Side-chain edits in a minibinder for a Chloracidobacterium UPF0102 protein

The target was the UPF0102 protein CFK52_00580 from Chloracidobacterium. Its site spanned strands, a helix and nearby loops, with nonpolar side chains lying among several arginines.

Target sequence: MTQAALKTDFPQSNPRDLGRRGEDLATQFLIRYGMQVVARNARVPIGRTRSGARIHGEIDIVAFDGPTLTFVEVKTRAALEVAAPESAVTAGKQRRLRRAARRYRALIGPADAPYRFDVVTVAWPAASAPTIQLFKGYFHA

Starting minibinder, 63 residues: SEEEAAARRKRLLKKLEKKTKRVMELLKEFIEDGETTYEEFKEKHKDDLNEYKNAHKEFIEAQ

The binder met this site with two helices and the loop between them. All structures were computed rather than measured, so every effect on binding is a prediction. Each variant made one edit to the binder's parent sequence, meaning the best design up to that point.

1. L to F at position 13, in the first helix, ranked far better. Leucine had rested against target Q36 alone, whereas phenylalanine also reached V37 and V38, and binder Q63 gained contact with target G66 and P67. The larger ring probably covered the strand more fully. This variant became the parent sequence.

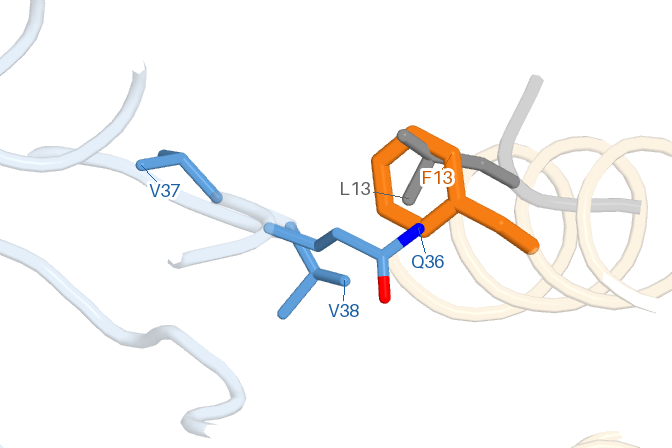
L to F at position 13, with the old side chain gray, the new one orange, and target Q36, V37 and V38 blue. Here and below, any dashes link polar atoms that lie close in one sampled model; only those that persist from model to model count as bonds in the text.

2. K to E at position 57, in the second helix, was a predicted loss and was dropped. Both side chains only grazed target P110, so direct contacts did not explain it. The charge reversal may have acted indirectly, as binder Y52 lost its hydrogen bond to target Y104 and binder K53 left target I108.

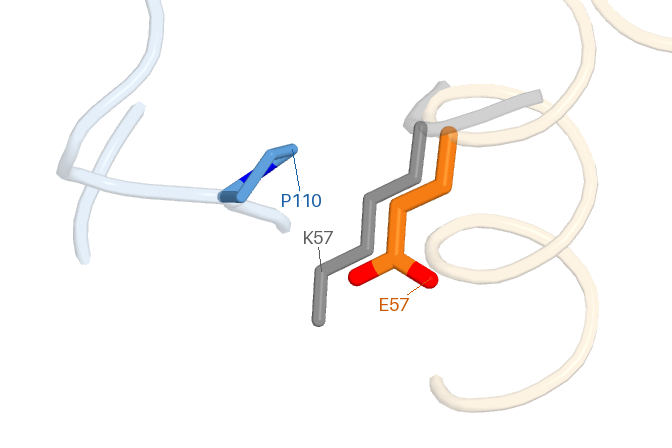
K to E at position 57, beside target P110.

3. F to H at position 13 ranked worse. Histidine kept contact with target Q36 and hydrogen-bonded to the V37 backbone, but gave up the packing against V37 and V38. A polar bond apparently could not replace that nonpolar coverage, and F13 stayed.

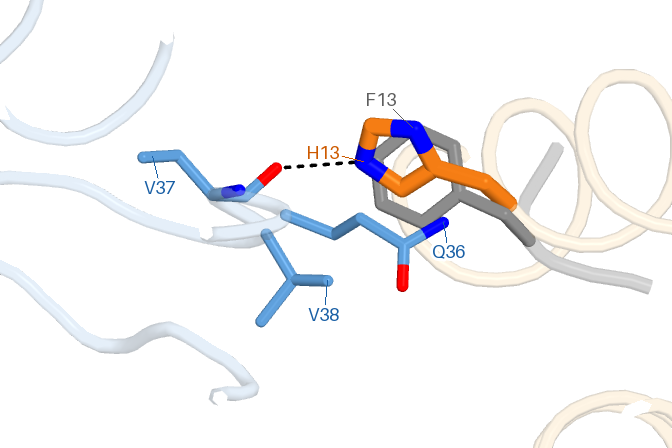
F to H at position 13, with target Q36, V37 and V38.

4. M to V at position 24, in the first helix, was expected to hurt. Methionine had spanned target A42 and Y104, while valine reached only A42. The branched side chain was probably too short to bridge the target's strand and helix, so methionine was retained.

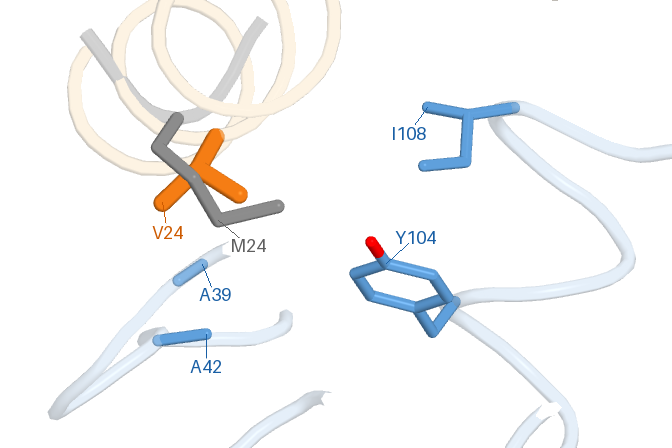
M to V at position 24, among target A39, A42, Y104 and I108.

5. E to K at position 17, in the first helix, was predicted to improve binding and entered the parent sequence. Neither residue did more than brush target V37 and V38, leaving the gain unexplained. The hydrogen bond from binder Y52 to target Y104 disappeared, which suggested that it was dispensable.

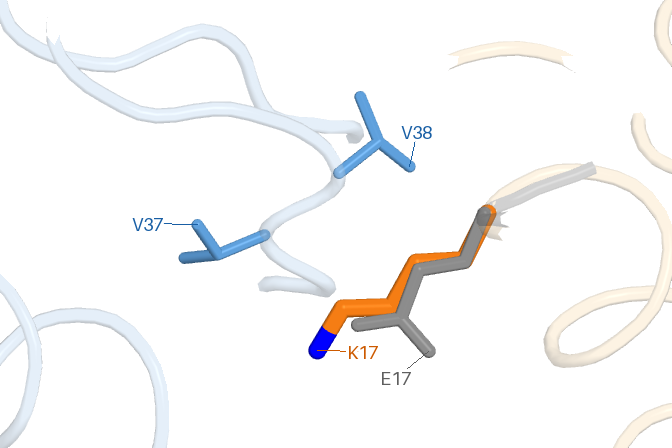
E to K at position 17, near target V37 and V38.

6. F to W at position 30, late in the first helix, ranked worse and was set aside. Tryptophan still lay against target P45 and R54, but the backbone hydrogen bonds from binder positions 30 and 34 to R54 were lost. The bulkier ring may have displaced the adjoining binder loop.

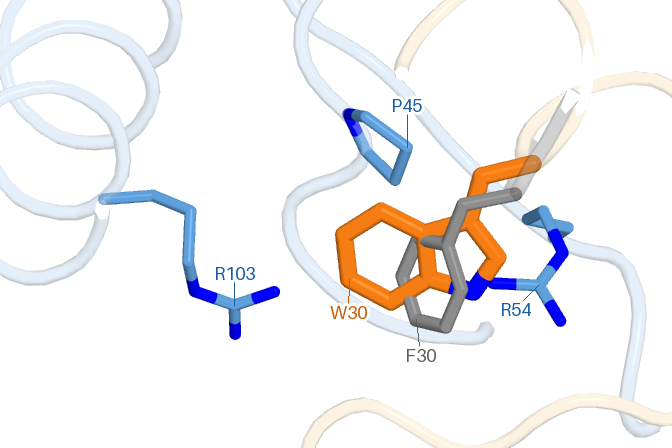
F to W at position 30, with target P45, R54 and R103.

7. F to Q at position 13 brought a large predicted loss. Phenylalanine had covered target Q36, V37 and V38, but with glutamine the binder could not be placed reliably. Together with the leucine and histidine results, this pointed to a preference for a large nonpolar group, and F13 remained.

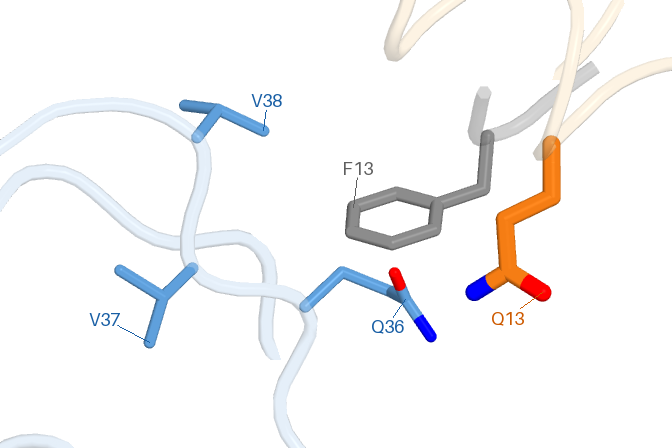
F to Q at position 13, shown with target Q36, V37 and V38.

8. I to E at position 31, in the first helix, left the ranking about the same. Isoleucine had touched target R43, V44, P45, R54 and H56. Glutamate kept the H56 contact and formed a salt bridge with R43, which perhaps offset the lost packing. The parent sequence kept isoleucine.

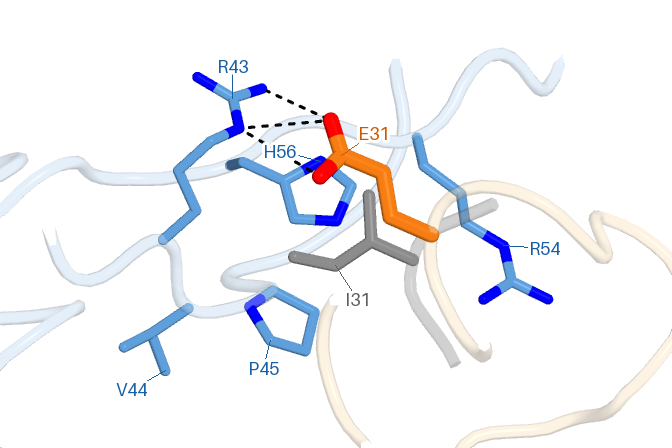
I to E at position 31, among target R43, V44, P45, R54 and H56.

9. Y to H at position 52, in the second helix, was predicted to impair binding and was not kept. Tyrosine had lain against target I108 and G109, whereas histidine touched only I108 and hydrogen-bonded to its backbone. Binder Y38 also lost target P45 and R103, so the new bond may have come with a poorer fit elsewhere.

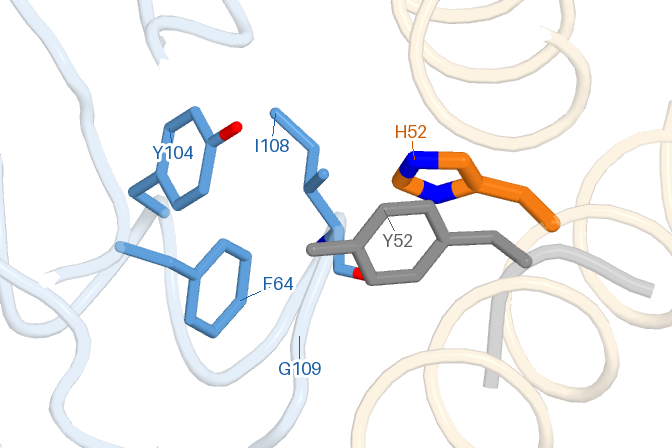
Y to H at position 52, with target F64, Y104, I108 and G109.

10. I to M at position 60, late in the second helix, ranked far worse. Both residues contacted target F64 and P67, so their partners did not account for the drop. Binder Y38, K53 and Q63 each lost packing, hinting that the stiffer, branched isoleucine seated the helix better. It was retained.

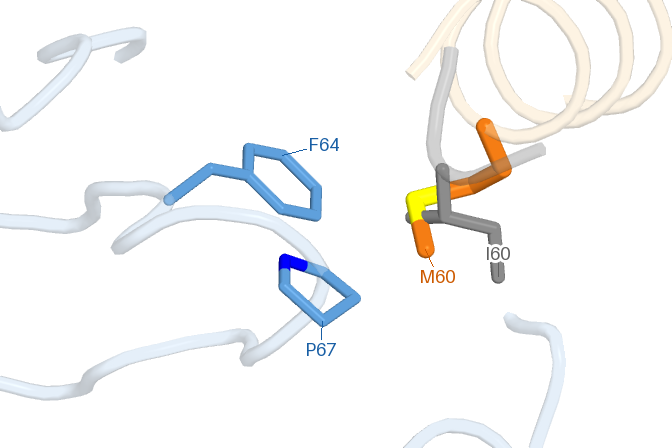
I to M at position 60, beside target F64 and P67.

11. E to R at position 35, in the connecting loop, was expected to hurt greatly. Glutamate had made only glancing contact with target R48 and R54, and arginine skimmed R54 alone. Replacing a negative charge with a positive one near two arginines plausibly turned attraction into repulsion. E35 stayed.

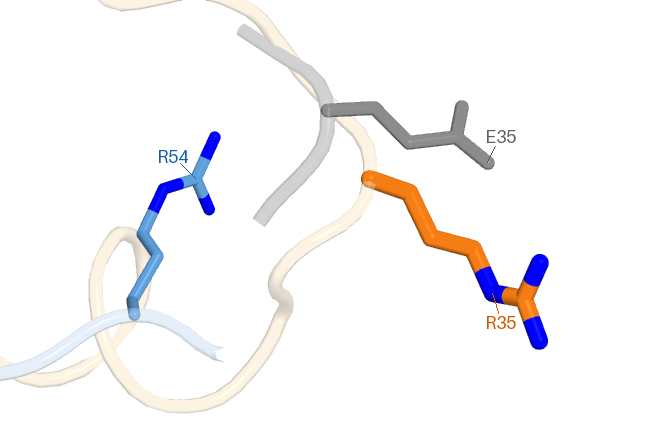
E to R at position 35, near target R54.

12. L to G at position 16, in the first helix, ranked far worse and was discarded. Leucine had bridged target V38 and F64, and the variant gave no dependable bound arrangement. Glycine removes the nonpolar side chain and tends to destabilize helices, and either effect could have contributed.

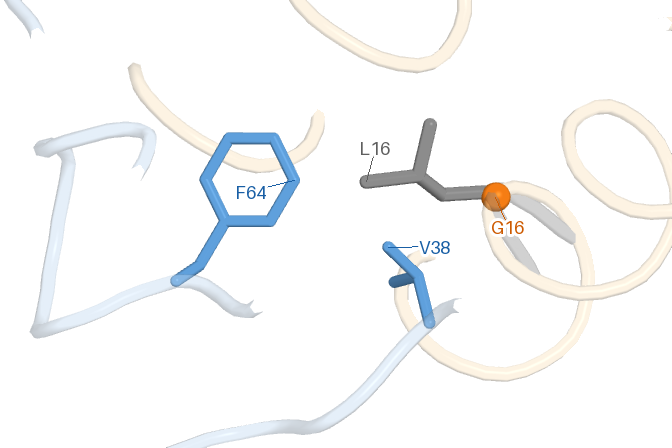
L to G at position 16, overlaid on the parent sequence's pose, with target V38 and F64.

13. I to M at position 31 was predicted to be about neutral and was not adopted. Methionine preserved the contacts with target R43, V44, P45, R54 and H56. Along with the glutamate variant, this suggested a position tolerant of different shapes and chemistries.

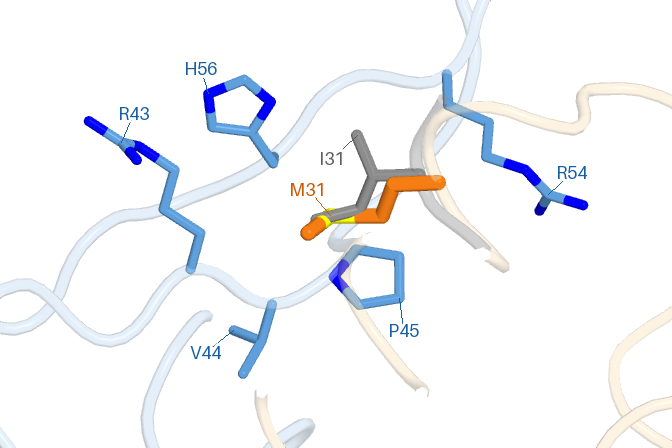
I to M at position 31, with target R43, V44, P45, R54 and H56.

14. Y to A at position 52 gave a predicted gain and was carried forward. Alanine kept contact with target I108 but not G109. Binder H56 now hydrogen-bonded to target Y104, and binder L27 and L49 reached target L107, although contacts with target V38 and R48 were lost. Removing the ring may have let the helices settle in a way that neither tyrosine nor histidine allowed.

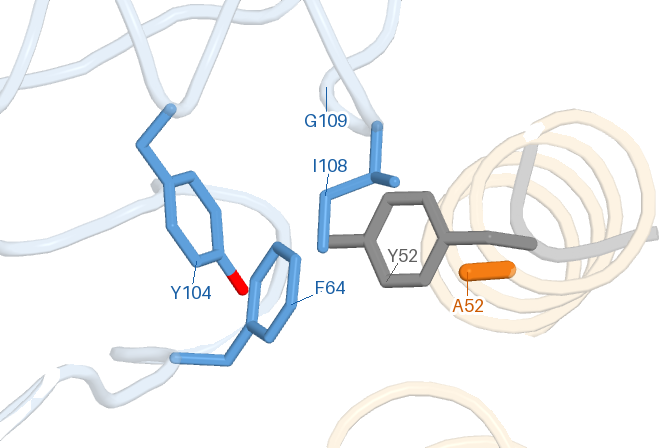
Y to A at position 52, with target F64, Y104, I108 and G109.

15. Q to N at position 63, the binder's last residue, ranked about level with the parent sequence. The shorter amide held on to target G66 but lost P67, while binder E32 gained a salt bridge with target R43. These changes may have been minor or offsetting, and glutamine stayed.

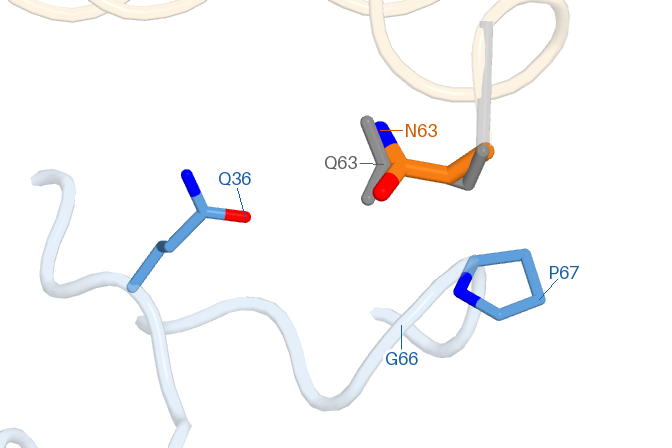
Q to N at position 63, near target Q36, G66 and P67.

16. M to Q at position 24 made little predicted difference and was not kept. Like valine, glutamine retained target A42 and lost Y104, but it also hydrogen-bonded to the target R43 backbone. Its longer reach and polar tip probably supplied compensation that valine could not.

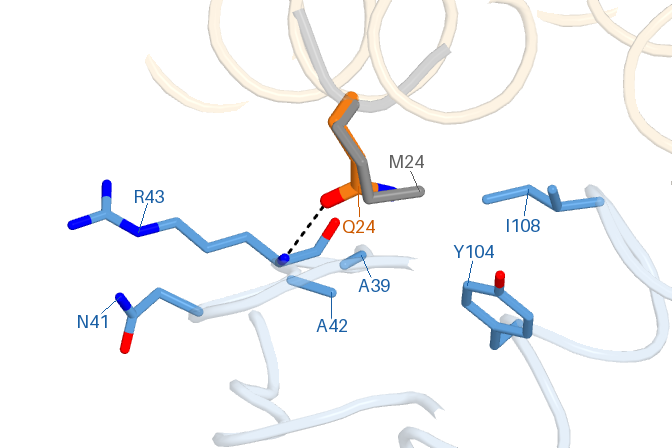
M to Q at position 24, among target A39, N41, A42, R43, Y104 and I108.

The best design was variant 14, which combined L to F at position 13, E to K at position 17 and Y to A at position 52. It ranked far better than the start, and its interface was predicted with confidence.

Final sequence: SEEEAAARRKRLFKKLKKKTKRVMELLKEFIEDGETTYEEFKEKHKDDLNEAKNAHKEFIEAQ

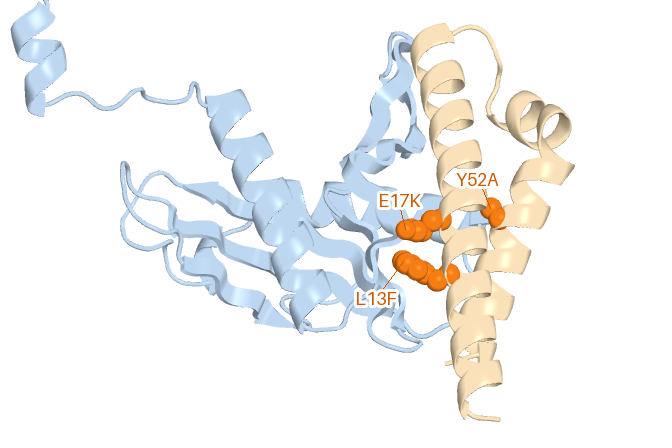
The final complex, with the target pale blue, the binder pale orange and the side chains that differ from the start as orange spheres.

The predictions favored broad nonpolar coverage of this target. On the first helix, a large nonpolar ring at binder position 13 covered the strand around target Q36 and V37, and binder L16 bridged target V38 and F64. Position 24 suited a long side chain, either methionine or glutamine, and position 30 preferred phenylalanine against target P45 and R54. On the second helix, branched I60 suited target F64 and P67, while a small residue at position 52 did best beside target I108. Binder L27, Y38, H56 and F59 also lined the modeled interface but were not varied.

Charge preferences were local, with glutamate favored over arginine at position 35, near the target's arginines, and lysine over glutamate at 17. Positions 31 and 63 tolerated the edits tried. The largest predicted losses warned against glutamine at 13, glycine at 16, arginine at 35 and methionine at 60. The predictions also disfavored histidine at 13 or 52, valine at 24, tryptophan at 30 and glutamate at 57.